Client: The target is a putative glycoprotein/receptor from Gammaproteobacteria, possibly one domain of it: MNNAAGILQYCAKQKLASVTDAENIKNQVLEKAGLNSEEQKEDTNYLDGIQGLLKTKDGQQLNLDNIGTTPLAEKVKTKACDLVLKQGLNFIS

The starting binder is a nanobody: QVQLQESGGGLVQAGGSLRLSCAASGSSISDDVLGWYRQAPGKQREFVAISHEGETDYAGSVKGRFTISRDNAKNTVYLQMNSLEPEDTAVYYCNVMEGLAAYWGQGTQVTVSA

A model of the two together, with the target as the first chain:
Amino acid sequence: MNNAAGILQYCAKQKLASVTDAENIKNQVLEKAGLNSEEQKEDTNYLDGIQGLLKTKDGQQLNLDNIGTTPLAEKVKTKACDLVLKQGLNFIS
Amino acid sequence: QVQLQESGGGLVQAGGSLRLSCAASGSSISDDVLGWYRQAPGKQREFVAISHEGETDYAGSVKGRFTISRDNAKNTVYLQMNSLEPEDTAVYYCNVMEGLAAYWGQGTQVTVSA
């Protein structure tokens, strides 16, 4: 779950998701995990997520920041960010 | 779950061509984001090509020389590599994104000799 929160912060920084929506998911993650915000900021999965590294619960990884800056890559990043916002807590660590 | 198996790598002289294949099993890739990445020794894995919804894009270093394609009937992704250069030497990985699930193959070695 911390990776999903980090990915949404990445998405907000890239203007691919709402800052408000990213904060809402971050708060949900903190509440479920029982972590304060300082513990979350030091979490490796959260920190990797901020840099665009998406980590699935089955152990697969994809660095969103490494799929390029082409128009198609941007569409894919936008779609990934939207999916993380809507469904990511079920699939992203 | 999607399992991916790359093949078609090998040794080729500069200026030559290779076609990489990535056979998918477990589920259809027809609606997925498809990609090729490569990793040279001592370097990070880098983007090569991406395909989604009939559109394709490429890294600048391979544009015009490489072509990503798919055959949905065979559930297979291809990378046609032409005008190969020694700098293309790397392990090539195919990638499939099914929603947020990212699947990777084991890689296939491509070596381009001068």
């Amino acid at each position: 779950m911390n990776n999903a929160a980090g990915i949404l912060q990445y998405c907000a920084k890239q203007k691919l998701a709402s800052v408000t929506d990213a904060e809402n998911i971050k708060n949900q993650v903190l509440e479920k995990a029982g972590l304060n915000s300082e513990e979350q900021k030091e979490d490796t999965n959260y920190l990797d997520g901020i840099q665009g590294l998406l980590k699935t619960k089955d152990g697969q990884q994809l660095n969103l920041d490494n799929i390029g800056t082409t128009p198609l890559a941007e569409k894919v990043k936008t779609k990934a960010c939207d999916l993380v916002l809507k469904q990511g807590l079920n699939f992203i660590s | 779950q999607v399992q991916l198996q790359e093949s078609g790598g090998g040794l080729v002289q500069a200026g030559g061509s290779l076609r990489l294949s990535c056979a998918a099993s477990g589920s259809s890739i027809s609606d997925d984001v498809l990609g090729w990445y490569r990793q040279a020794p001592g370097k990070q894995r880098e983007f090569v090509a991406i395909s989604h919804e009939g559109e394709t894009d490429y890294a600048g270093s391979v544009k015009g020389r490489f072509t990503i394609s798919r055959d949905n009937a065979k559930n297979t992704v291809y990378l046609q590599m032409n005008s190969l250069e020694p700098e293309d030497t790397a392990v090539y990985y195919c990638n499939v994104m099914e929603g947020l699930a990212a699947y990777w193959g084991q890689g296939t070695q491509v070596t381009v000799s001068a």

How does it sit?

Consultant: Every structure and outcome here is computed; none is measured. Numbering is sequential along each chain. The binder's V33, I50, H52 and L100 cover a helical face bearing target L72, V76, A80, L83 and V84, and its E55 forms a salt bridge with target K75. Framework Y37, R45 and F47 meet the target loop at N66 and I67, while binder M97 and W104 reach the strand at Q61 and L62.

Client: Binder D57, in CDR2, packs against and hydrogen-bonds to target T70 and L72, the latter through its backbone. Does D57→N tend to improve or spoil binding?

Consultant: It is predicted to spoil it badly, leaving no reliable pose. Asparagine keeps the bulk but swaps an acceptor oxygen for a donor, so it may occupy the space without bonding as well.

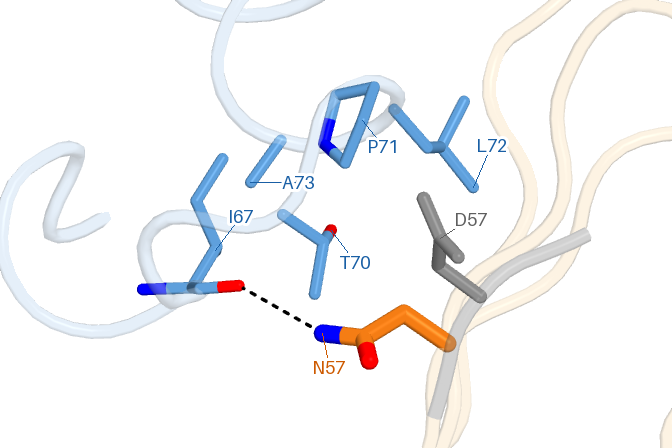
D57→N near target T70 and L72, with the old side chain gray, the new one orange and target residues blue. In every panel, a dashed line is a polar contact in that particular model; some don't hold up in repeat predictions, and the text doesn't count them.

Client: Binder V33 touches target V76, H52 meets L72 and K79, and L100 lies on A80, L83, V84 and I92. True or false: V33→F + H52→D + L100→I would cost binding.

Consultant: True, the predicted loss is large. The complex becomes uncertain, and the three mutations cannot be separated.

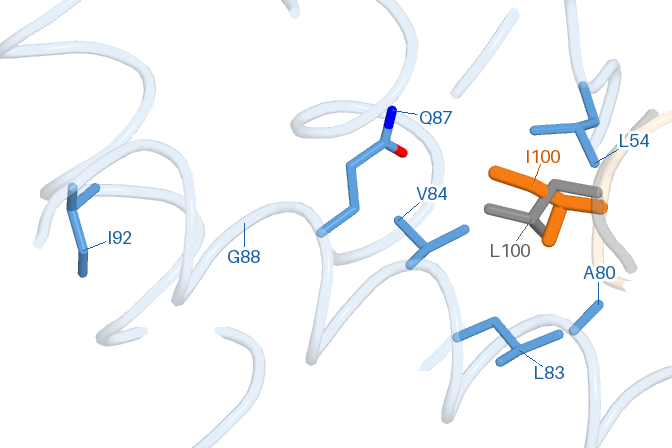
L100→I near target A80, L83 and V84.

Client: In CDR3, G99 grazes target L83, and A102 grazes Q60, Q61 and L62. Does G99→W + A102→T bind less or more avidly than the parent sequence, our best so far?

Consultant: Less avidly, by prediction, with no dependable pose. Tryptophan might crowd the helix or restrict the binder's loop, but threonine could also contribute.

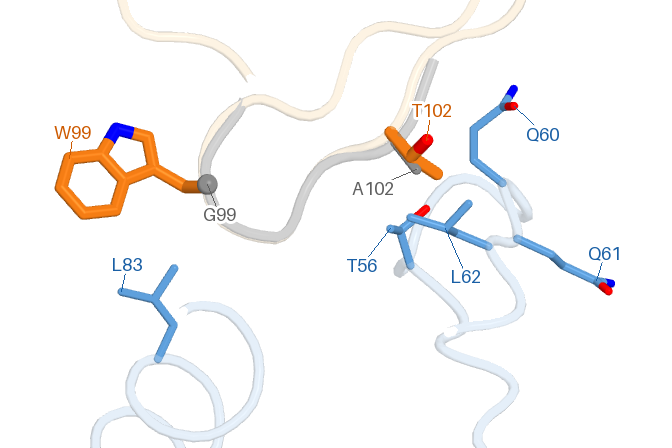
G99→W + A102→T near target T56, Q60, Q61, L62 and L83.

Client: Binder S51 skims target L72, D57 bonds to T70 and L72, and N95 skims L62. Does S51→G + D57→W + N95→W compromise recognition?

Consultant: Yes, severely in the prediction, which finds no convincing placement. Two tryptophans may be too much bulk, though no single mutation is isolated.

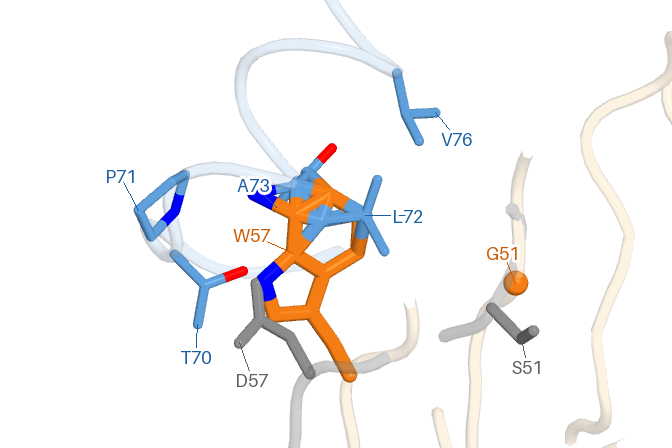
S51→G + D57→W near target T70, L72 and V76.

Client: Binder I50, in CDR2, rests on target L72 and V76. Tell me if I50→F compromises binding.

Consultant: Yes, predicted binding falls sharply and the pose is uncertain. Both residues are hydrophobic, so the ring probably has the wrong size or shape for this spot.

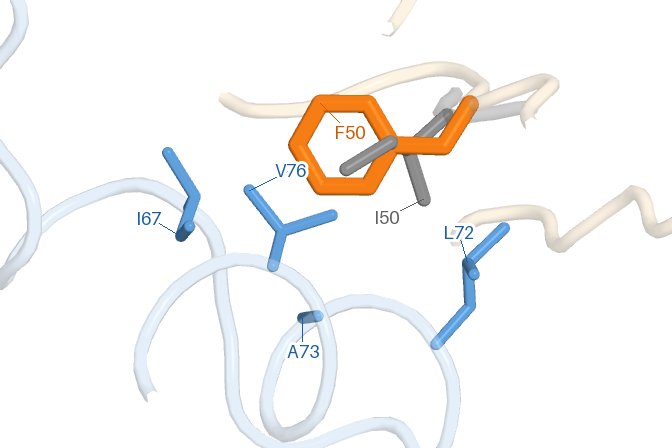
I50→F near target L72 and V76.

Client: V33, in CDR1, lies against target V76. Is V33→I tolerated without loss of affinity?

Consultant: Yes, predicted affinity is about unchanged. Isoleucine keeps that contact, while binder L100 loses target I92. The extra carbon seems to add little, so the parent sequence stays.

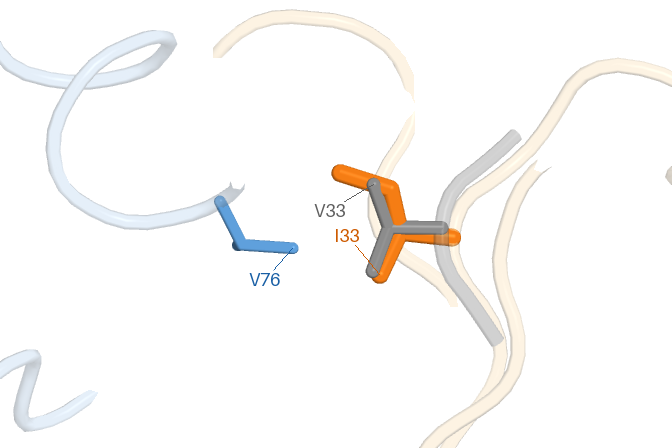
V33→I beside target V76.

Client: A101, in CDR3, just brushes target T56. Does A101→N tend to help or harm binding?

Consultant: It is predicted to help, and it enters the parent sequence. Asparagine still only brushes T56, but binder I50 gains target I67, and L100 trades target I92 for L54. The benefit may be indirect, through the loop's shape.

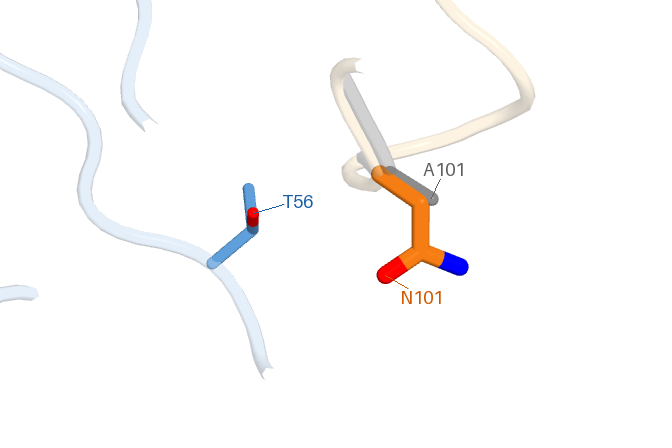
A101→N beside target T56.

Client: Binder V33 contacts target V76, while Y103 has no lasting contact. True or false: V33→F + Y103→H would cost binding.

Consultant: True, much of the predicted binding goes. Phenylalanine reaches target K75 as well as V76, and histidine grazes target D58, but binder I50 loses I67 and H52 loses V76. The ring may displace its neighbors, although histidine could share the blame.

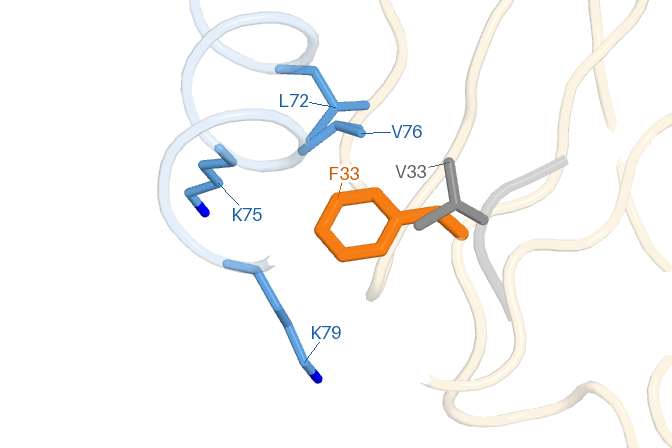
V33→F near target L72, K75, V76 and K79.

Client: With binder D57 bonded to target T70 and L72, and G99 near L83, is D57→H + G99→D more or less avid than the parent sequence?

Consultant: Far less avid in the model, and without a trustworthy pose. A ring at 57 or a charge beside the target's leucine could each be responsible.

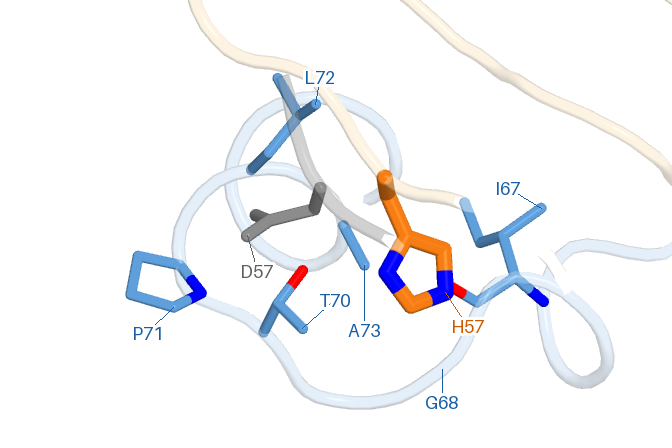
D57→H near target T70, P71 and L72.

Client: Binder Y58 lightly touches target T70, as N101 does T56. Does Y58→L + N101→G compromise recognition?

Consultant: Yes, predicted recognition declines. Leucine makes no steady contact, glycine stays near T56, and binder M97 gains target A80. These contacts hardly explain it; glycine may loosen CDR3.

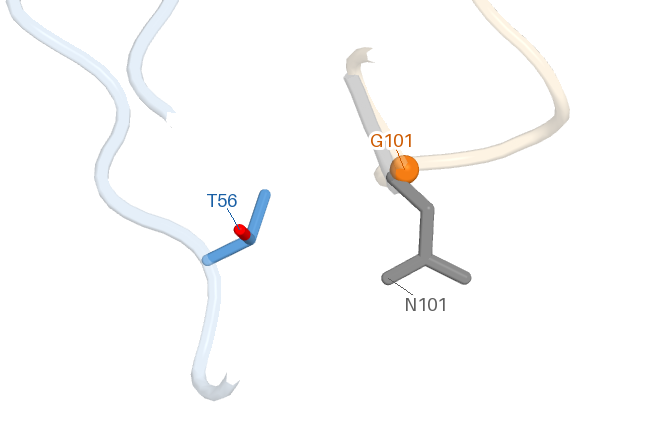
N101→G beside target T56.

Client: Binder H52 now rests on target V76, and M97 on L62. Tell me if H52→Y + M97→L compromises binding.

Consultant: It doesn't; predicted binding strengthens, and both join the parent sequence. Tyrosine spans target L72, K75 and V76, and leucine keeps L62, though binder D57 loses its bond to the L72 backbone. Broader coverage or a less flexible side chain on L62 could account for the gain.

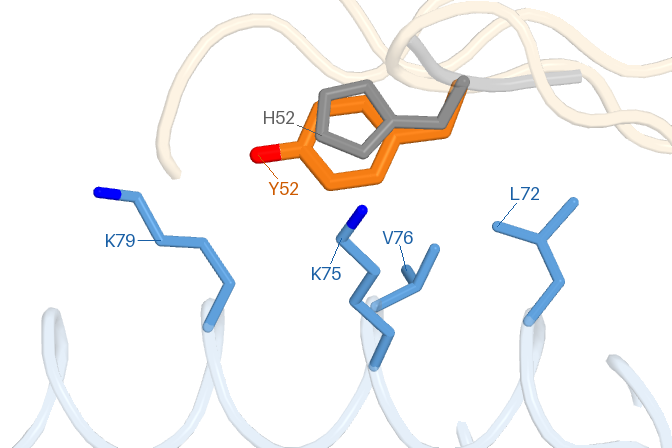
H52→Y near target L72, K75 and V76.

Client: Binder D57 still bonds to target T70 and packs against T70 and L72. Is D57→G tolerated without loss of affinity?

Consultant: Yes, and predicted affinity even improves, so it is kept. Glycine makes only glancing contact, but binder F47 gains target N66 and G68, and I50 trades I67 for A73. Removing the side chain probably lets the surfaces settle together, outweighing the lost hydrogen bond.

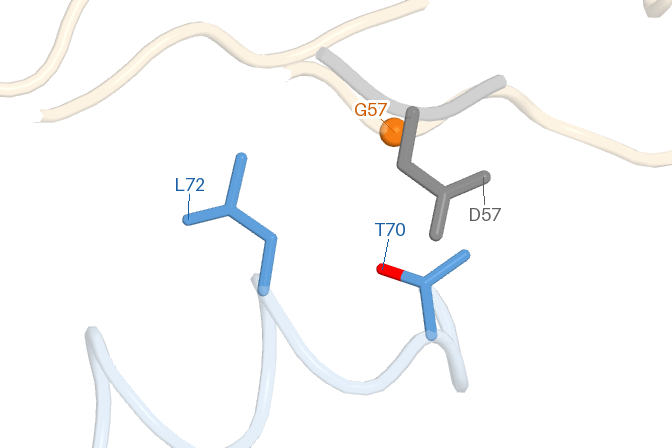
D57→G near target T70 and L72.

Client: Binder Y52 covers target L72, K75 and V76, Y58 grazes T70, and A102 skims T56, Q60, Q61 and L62. Does Y52→K + Y58→K + A102→I tend to improve or spoil binding?

Consultant: The prediction improves, and all three carry forward. Isoleucine packs against target L54, T56, Q60, Q61 and L62, while the lysines only graze L72 and T70. Binder Y37 gains target L62, and binder E53 loses a salt bridge to K75. Filling the strand surface is a plausible cause, but it is not isolated.

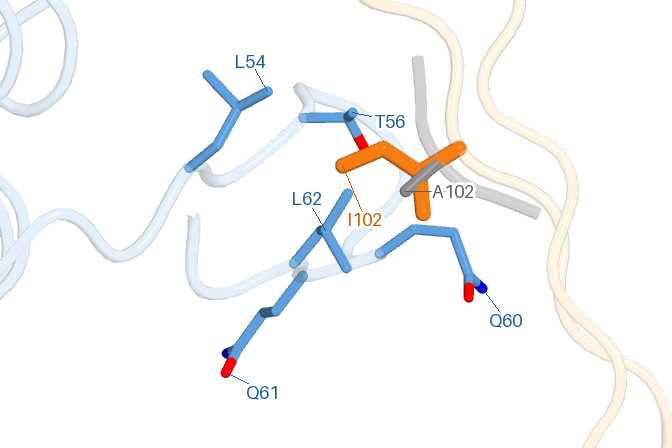
A102→I near target L54, T56, Q60, Q61 and L62.

Client: Binder L100 sits among target L54, A80, L83 and V84. True or false: L100→I would cost binding.

Consultant: False; predicted binding is retained at about the same level. Isoleucine meets the same residues, suggesting this hydrophobic patch accepts either shape. The parent sequence keeps leucine.

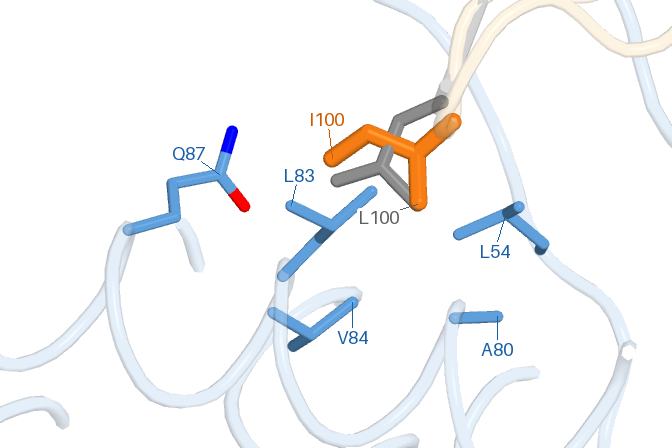
L100→I near target L54, A80, L83 and V84.

Client: Binder I50 presses on target L72 and A73, and G57 lies close to T70 and L72. Does I50→S + G57→Y bind less or more avidly than the parent sequence?

Consultant: Much less avidly, as modelled, with no credible pose. Serine gives up hydrophobic bulk and tyrosine may crowd the target's loop; either could suffice.

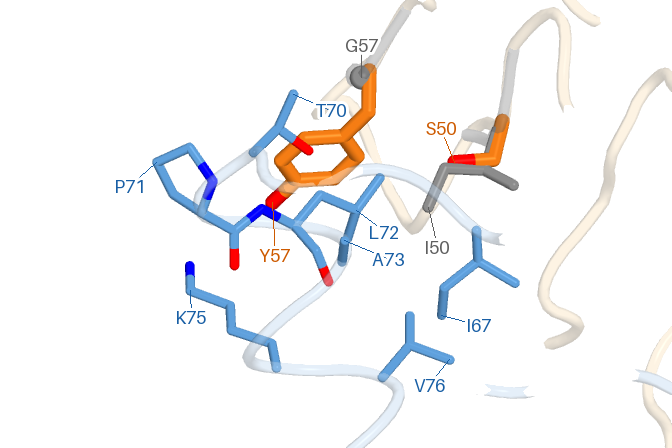
I50→S + G57→Y, overlaid on the parent sequence's pose, near target T70, L72 and A73.

Client: Binder I102 lies across target L54, T56, Q60, Q61 and L62. Does I102→N compromise recognition?

Consultant: Yes, predicted recognition suffers greatly and the pose is no longer reliable. Asparagine is similar in size but polar, so the spot between the target's leucines probably needs a hydrophobic partner.

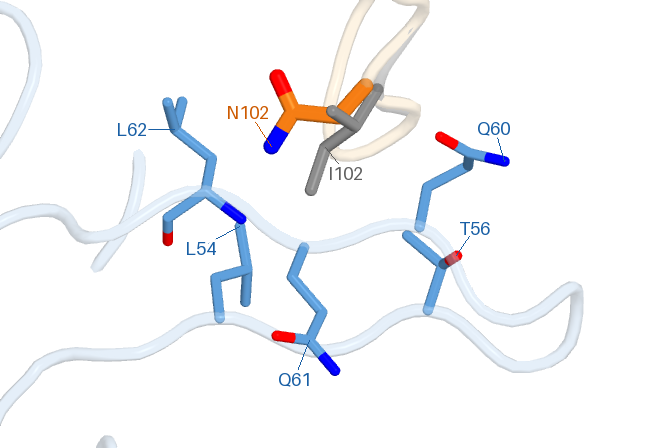
I102→N, overlaid on the parent sequence's pose, near target L54, T56, Q60, Q61 and L62.

Client: Which candidate is best overall?

Consultant: The one carrying H52→K + D57→G + Y58→K + M97→L + A101→N + A102→I relative to the start. It is predicted to bind far better, with a confidently modelled interface: QVQLQESGGGLVQAGGSLRLSCAASGSSISDDVLGWYRQAPGKQREFVAISKEGETGKAGSVKGRFTISRDNAKNTVYLQMNSLEPEDTAVYYCNVLEGLNIYWGQGTQVTVSA

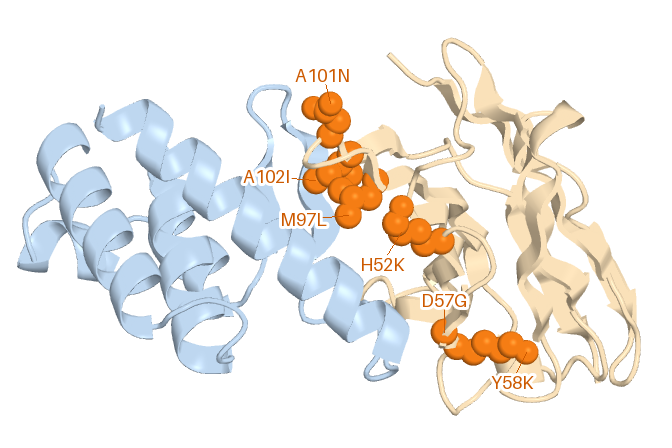
The final complex, with the target pale blue, the binder pale orange and side chains that differ from the start as orange spheres.

Client: What does this target want from a binder?

Consultant: The predictions favor aliphatic side chains on its hydrophobic patches. On the helices, that means valine or isoleucine at binder 33 for target V76, isoleucine at 50 for L72 and A73, and leucine or isoleucine at 100 for A80, L83 and V84. On the strands, binder L97 and I102 cover target L62 and its neighbors, supported by Y37 and W104.

Glycine is favored at binder 57, with F47 against the target's N66 to G68 loop. Asparagine is preferred to alanine at binder 101. The best design also keeps the salt bridge from binder E55 to target K75 and the backbone hydrogen bonds from R45 to target N66 and W104 to target Q61, though no candidate tests these.

The clearest things to avoid in the binder are phenylalanine at 50 and asparagine at 57 or 102. Rings at 33 or 57 and replacements for G99 also look unfavorable, but they appear only alongside other mutations.